Engineer: The target is a HigA-family addiction module antidote protein from Pseudomonadota: MMHNPPHPGELLRDEVIGALDLSVTEAASRLAMSRVALSRVLNGKAGISPDLAVRLEQAGASTARAWLAMQANYDLWCAMQHKQPPVRRLQDATDETGTADAYGHA

The starting nanobody, numbered sequentially along its chain: QVQLVESGGGLVQAGGSLRLSCAASGSDSRIGTYGWYRQAPGKQRDFLAVIYSAGRAYYADSVKGRFTISRDNAKNTAYLQMNSLKVEDTAVYYCAAKLSFFSEKEYWGQGTQVTVSS

Folding the sequences together gives this model.
Amino acid sequence: MMHNPPHPGELLRDEVIGALDLSVTEAASRLAMSRVALSRVLNGKAGISPDLAVRLEQAGASTARAWLAMQANYDLWCAMQHKQPPVRRLQDATDETGTADAYGHA
Amino acid sequence: QVQLVESGGGLVQAGGSLRLSCAASGSDSRIGTYGWYRQAPGKQRDFLAVIYSAGRAYYADSVKGRFTISRDNAKNTAYLQMNSLKVEDTAVYYCAAKLSFFSEKEYWGQGTQVTVSS
């Protein structure tokens, strides 16, 4: 749906932490995580984990479901930007089966 | 309470351009996020574009390269510049806004009709 969606950590950096004028150190303290771990998320080097999403909700920053949905959308977009190996339909409509495994990945 | 009023819709020939405006009022705070959506008869509401408070803009694949979202924070207004319009762009266009990125409350305008004739 969205073309080239933002990494949700970059939105957290710009639209939450930056908008509240918090340092990364202070934000990490309030989220009960190391500054290094938070910094990786804010720079797009790590995704928003379910645990972080729950902490963000408890800290008053949106809902855990919203953060995880943004992460899933970003990950899906990234996966769609590269060619996948050939896959077969899981519902076989032909008499010829068994040329590849059920998932189409090797 | 935030109120959004869309304007700039109308009838335009295919290949033409329109600029939609979304004026926000009734807020003590600056609007954090603006979005544009559209709904054609019998279809679900479709996402078109979003612009965040830091100024980053993102687009649906269907309109990238033809539509541009922008904002003027001094006027509490967002814009959607629509170029190279096609008959399939005919819809009611809606503005949406959130006071901040982490706000759950989303405000919606009543919509403005855009009709593209061949």

Analyst: The structures and binding effects here, however plausible, are computed rather than measured.

Engineer: Would R56Q/Y58S, in the binder's CDR2, bind better or worse than the starting design?

Analyst: Neither; the prediction is about the same. Glutamine trades arginine's salt bridges with target E10 and D14 for contact with P6. Serine keeps only target M2, where tyrosine also covers P5 and P6. The contacts don't explain why these losses are tolerated. The start remains the working design.

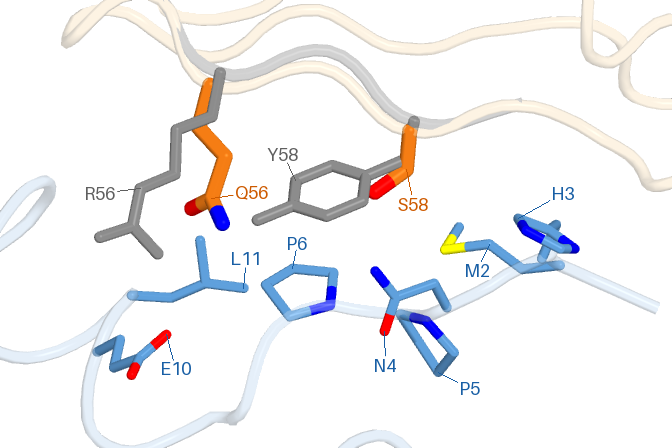
R56Q/Y58S near target M2, P5, P6 and E10, with old side chains gray, new ones orange and target residues blue. Dashes in these pictures mark polar contacts in a single prediction; the discussion ignores those that don't recur across predictions.

Engineer: Does Y59L/F101Y improve binding over the working design?

Analyst: No, predicted binding declines sharply, and the variant cannot be placed reliably. In the working design, Y59 makes a backbone hydrogen bond with target H3, while CDR3's F101 nestles among target L11, E15, V16, W67 and M70. A hydroxyl may suit that mostly nonpolar pocket poorly, but either edit could be responsible.

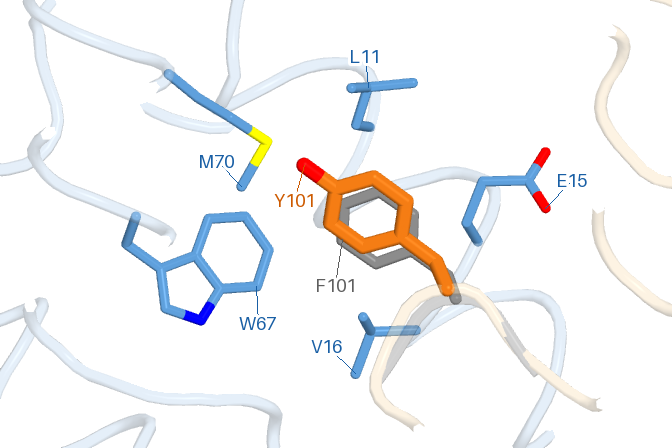
F101Y laid onto the earlier pose, among target L11, V16, W67 and M70.

Engineer: Is S53R/Y58M, in CDR2, predicted to be an improvement?

Analyst: Yes, and it becomes the working design. Arginine loses serine's side-chain hydrogen bond to target E15 but keeps the backbone one, and reaches farther, to A19 and the backbone of D14. Flexible methionine preserves tyrosine's contacts with target M2, P5 and P6, and binder R56 gains P6. Neither edit can be credited alone.

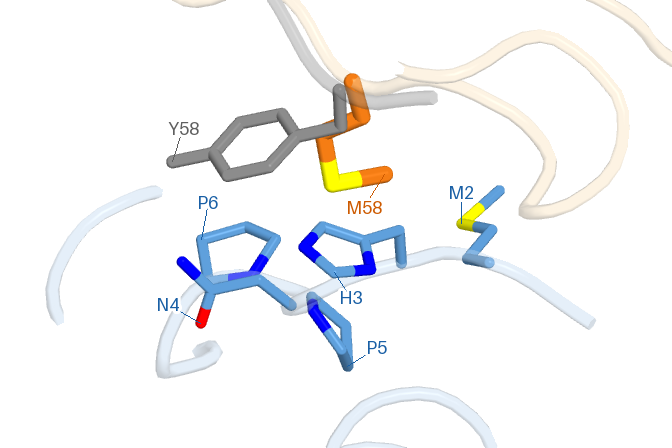
Y58M beside target M2, P5 and P6.

Engineer: For M58V/F102Y, which way does binding move?

Analyst: Upward, in the prediction, so both edits carry forward. Valine touches only target M2, and the CDR3 tyrosine keeps target A61 and S62 while losing V16. Those reduced contacts don't account for the gain.

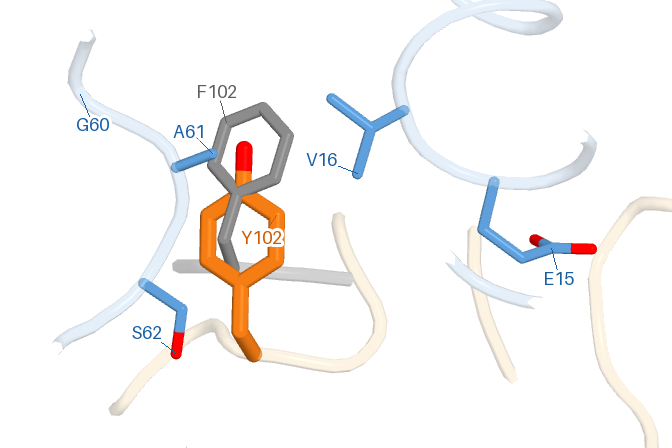
F102Y near target V16, A61 and S62.

Engineer: Is G32I/Y52L beneficial, detrimental or neutral?

Analyst: Strongly detrimental by prediction, with no dependable binding arrangement. CDR1's G32 only grazes target E15, while CDR2's Y52 lies against target P6, L11 and E15. Isoleucine might crowd the site, or leucine might poorly replace the flat ring.

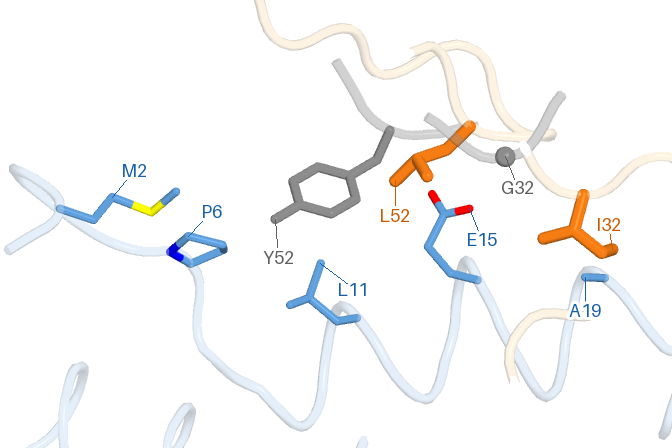
G32I/Y52L near target P6, L11 and E15.

Engineer: Would Y52K bind better or worse than the working design?

Analyst: Far worse, as modelled, and its placement is uncertain. Lysine could in principle pair with target E15, but a flexible, charged chain probably cannot replace the ring's fit against P6 and L11.

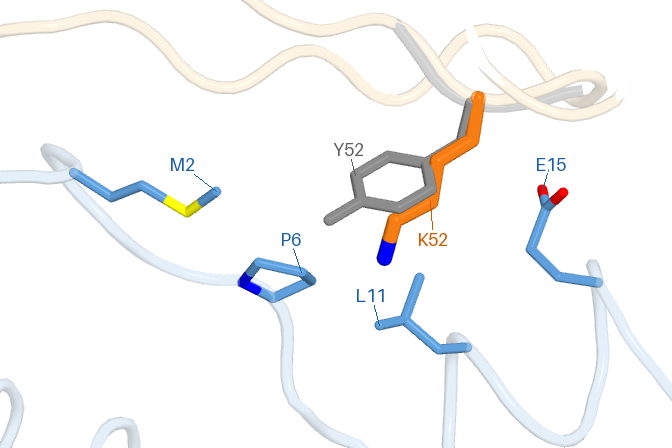
Y52K laid onto the earlier pose, near target P6, L11 and E15.

Engineer: Does V58F/F101W improve binding?

Analyst: No, predicted binding falls steeply, and no trustworthy complex emerges. Both edits add bulk, one beside target M2 and the other in the pocket formed by target L11, E15, W67 and M70. The starting design accommodates a ring at binder position 58, so I suspect the tryptophan, though this pair cannot establish that.

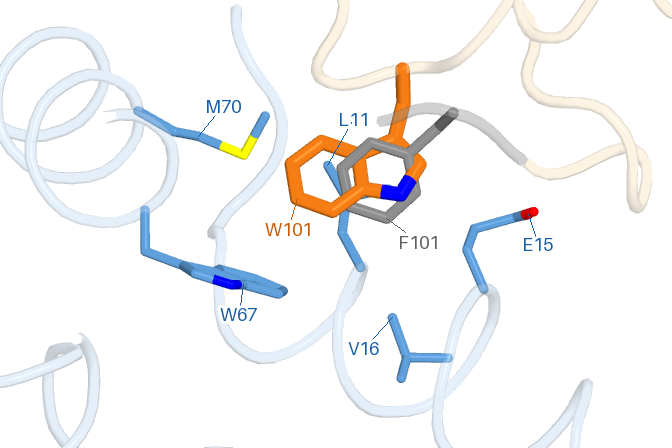
F101W among target L11, E15, V16, W67 and M70.

Engineer: Is A54K/Y102F an improvement?

Analyst: Yes, a predicted improvement, and our new working design. The CDR2 lysine keeps alanine's contact with target D14 and backbone hydrogen bond to E15, adding a salt bridge with D14. Restored phenylalanine touches target V16 and L20 as well as A61 and S62. Framework D61 of the binder also settles against target H3. Charge pairing and nonpolar contact could both contribute.

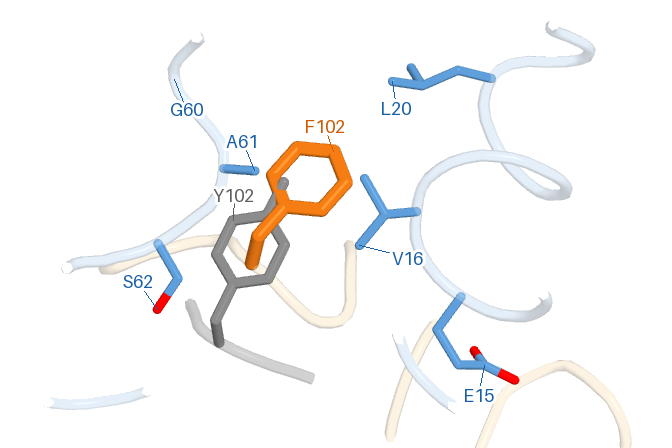
Y102F near target V16, L20, A61 and S62.

Engineer: Which direction does Y52F take binding?

Analyst: Downward, according to the prediction. The ring still meets target L11 and E15, although binder D61 no longer rests against target H3. The tyrosine hydroxyl seems to matter, but its contacts don't show why.

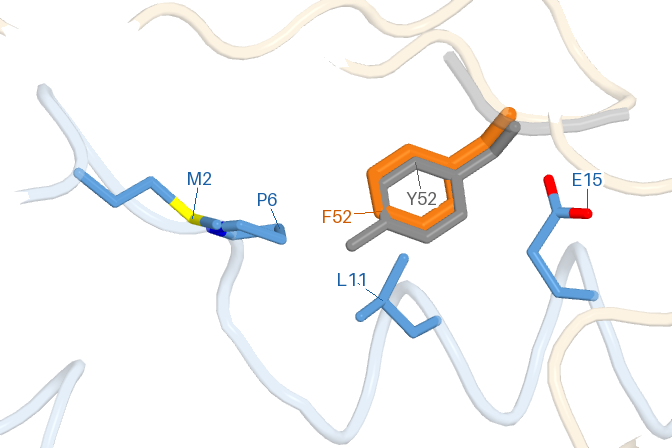
Y52F near target P6, L11 and E15.

Engineer: How would you label Y59F/F102Y?

Analyst: Highly detrimental, as computed. F59 retains the backbone hydrogen bond with target H3, but Y102 keeps only target S62, losing V16, L20 and A61. Binder F101 also loses target V16, while Y52 gains P6. Weaker nonpolar contact is a plausible cause, yet Y102 appears in an earlier improved variant, so context or Y59F may matter.

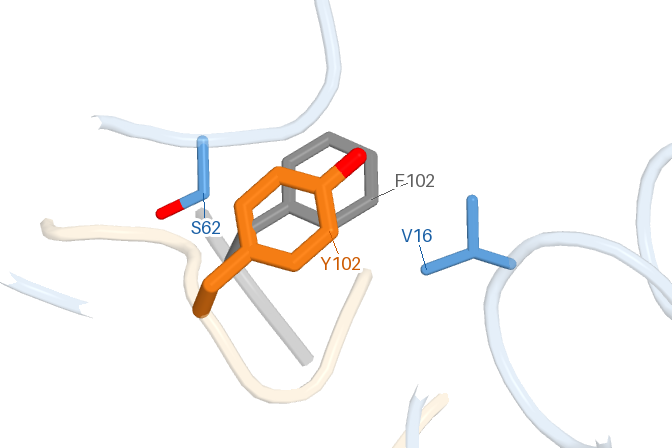
F102Y near target V16 and S62, with the old binder laid onto the new pose.

Engineer: Would F102Q bind better or worse?

Analyst: Much worse, in the prediction. Glutamine holds on to target S62 but gives up V16, L20 and A61. This lone edit suggests that the patch favors a nonpolar ring over a polar amide.

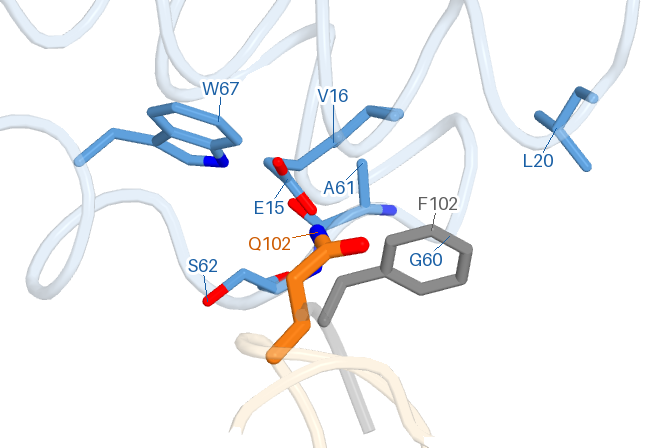
F102Q near target V16, L20, A61 and S62.

Engineer: Does R56W improve binding?

Analyst: No, predicted binding drops heavily, and the binder's position becomes doubtful. Arginine lies along target P6 and forms a salt bridge with E10. Tryptophan cannot supply that charge, and its rigid bulk may fit badly.

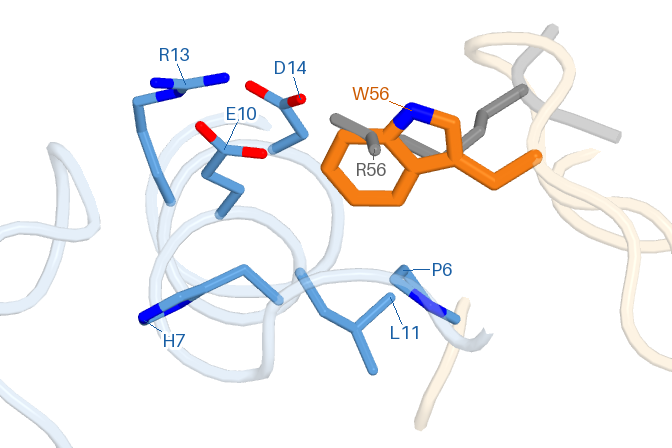
R56W near target P6, E10 and D14.

Engineer: Is R56S an improvement?

Analyst: No, it is a large predicted step backward. Serine makes no lasting target contact, giving up both P6 and E10. Glutamine, tolerated earlier alongside Y58S, still reaches target P6, so length may matter as well as charge.

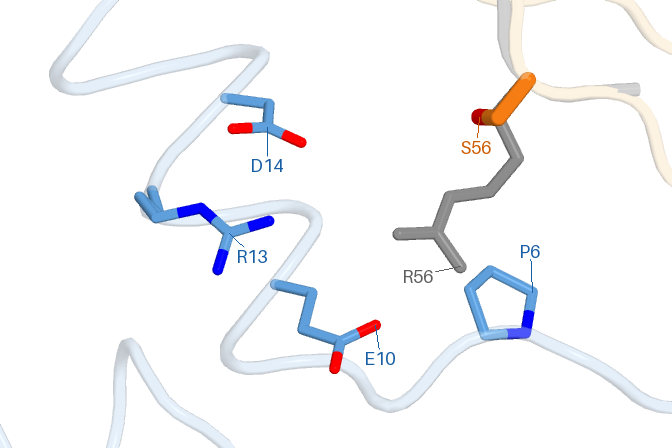
R56S near target P6 and E10.

Engineer: Which way does V50L/R56M, in CDR2, move binding?

Analyst: The prediction moves downward. Leucine, like valine, only brushes target M2. Methionine keeps target P6 but loses the E10 salt bridge. Binder Y52 loses contact with target E15, K54 loses its backbone bond to E15, and D61 no longer rests against H3. A new backbone bond between binder F101 and target S62 apparently doesn't compensate. Either edit could drive this shift.

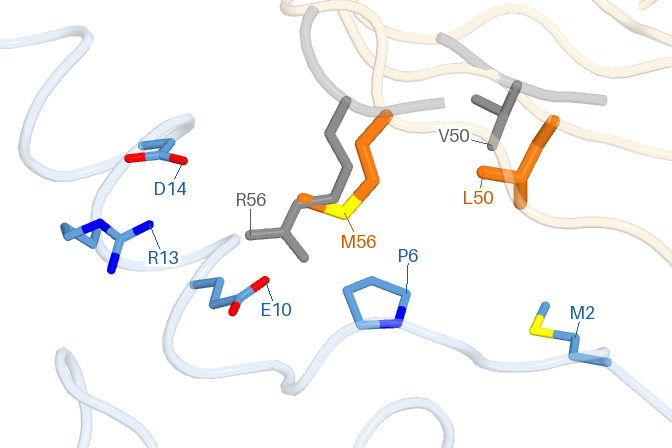
V50L/R56M near target M2, P6 and E10.

Engineer: Is S100W, in CDR3, beneficial, detrimental or neutral?

Analyst: Beneficial, by prediction, and it joins the working design. Serine has no persistent target contact, whereas tryptophan reaches target A19 and L20. Its broad ring probably extends the nonpolar surface buried by neighboring binder F102.

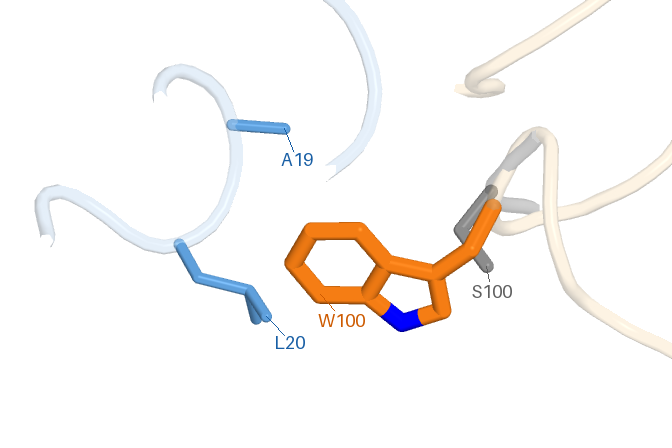
S100W beside target A19 and L20.

Engineer: Would V50L/Y52W bind better or worse than that?

Analyst: Worse, as modelled. Leucine again just skims target M2. Tryptophan keeps target L11 and E15 and adds P6, but binder V58 loses P6. The larger ring may displace its neighbor, though V50L could also contribute.

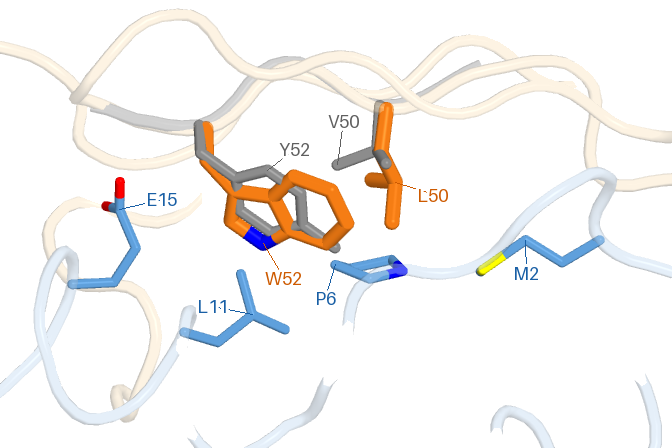
V50L/Y52W near target M2, P6, L11 and E15.

Engineer: Does Y59S/F101K improve binding?

Analyst: No, predicted binding declines greatly, with no reliable placement. Serine could in principle keep Y59's backbone bond to target H3. Lysine would put a charge where F101 meets target L11, V16, W67 and M70, which is likely costly despite nearby E15. The two effects cannot be separated.

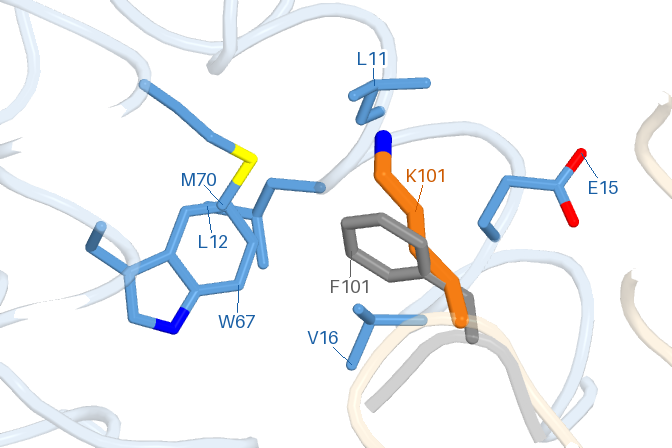
F101K laid onto the earlier pose, among target L11, V16, W67 and M70.

Engineer: Which design comes out best overall?

Analyst: The one carrying S53R/A54K/Y58V/S100W, predicted to bind far better than the start, with a confidently modelled interface: QVQLVESGGGLVQAGGSLRLSCAASGSDSRIGTYGWYRQAPGKQRDFLAVIYRKGRAVYADSVKGRFTISRDNAKNTAYLQMNSLKVEDTAVYYCAAKLWFFSEKEYWGQGTQVTVSS

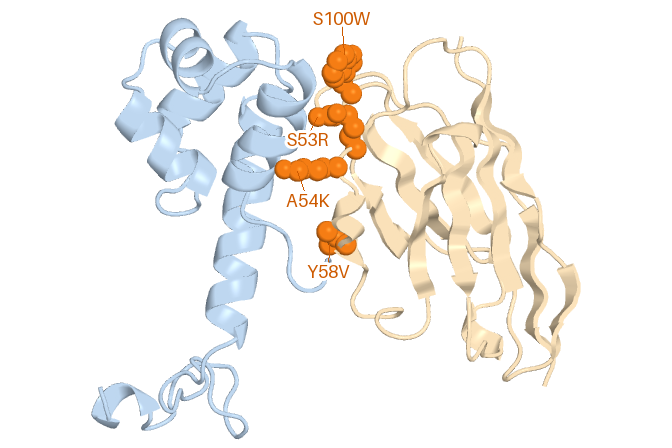
The final complex, with the target pale blue, the binder pale orange and side chains that differ from the start as orange spheres.

Engineer: What does this target want from a binder?

Analyst: The predictions favor aromatic CDR3 side chains on its nonpolar helical surface: W100 against target A19 and L20, F101 in the pocket around L11, V16, W67 and M70, and F102 across V16, L20 and A61.

In CDR2, they favor tyrosine at 52 against target L11 and E15, and long, positive side chains along the acidic stretch. Binder K54 pairs with target D14 and R56 with E10, while R53 contacts E15 and A19, although the edits at 53 and 54 are never isolated. Binder position 58 is more forgiving, with valine sufficient beside target M2 and P6. The target's N-terminal M1 to H3 is held by binder Y59 and framework F47, D61 and K64.

The predictions argue against replacing Y52, putting glutamine at 102, or using serine or tryptophan at 56. Variants changing Y59, F101 or V50 also fare worse, but always with a second edit, so keeping those residues is prudent rather than proven necessary.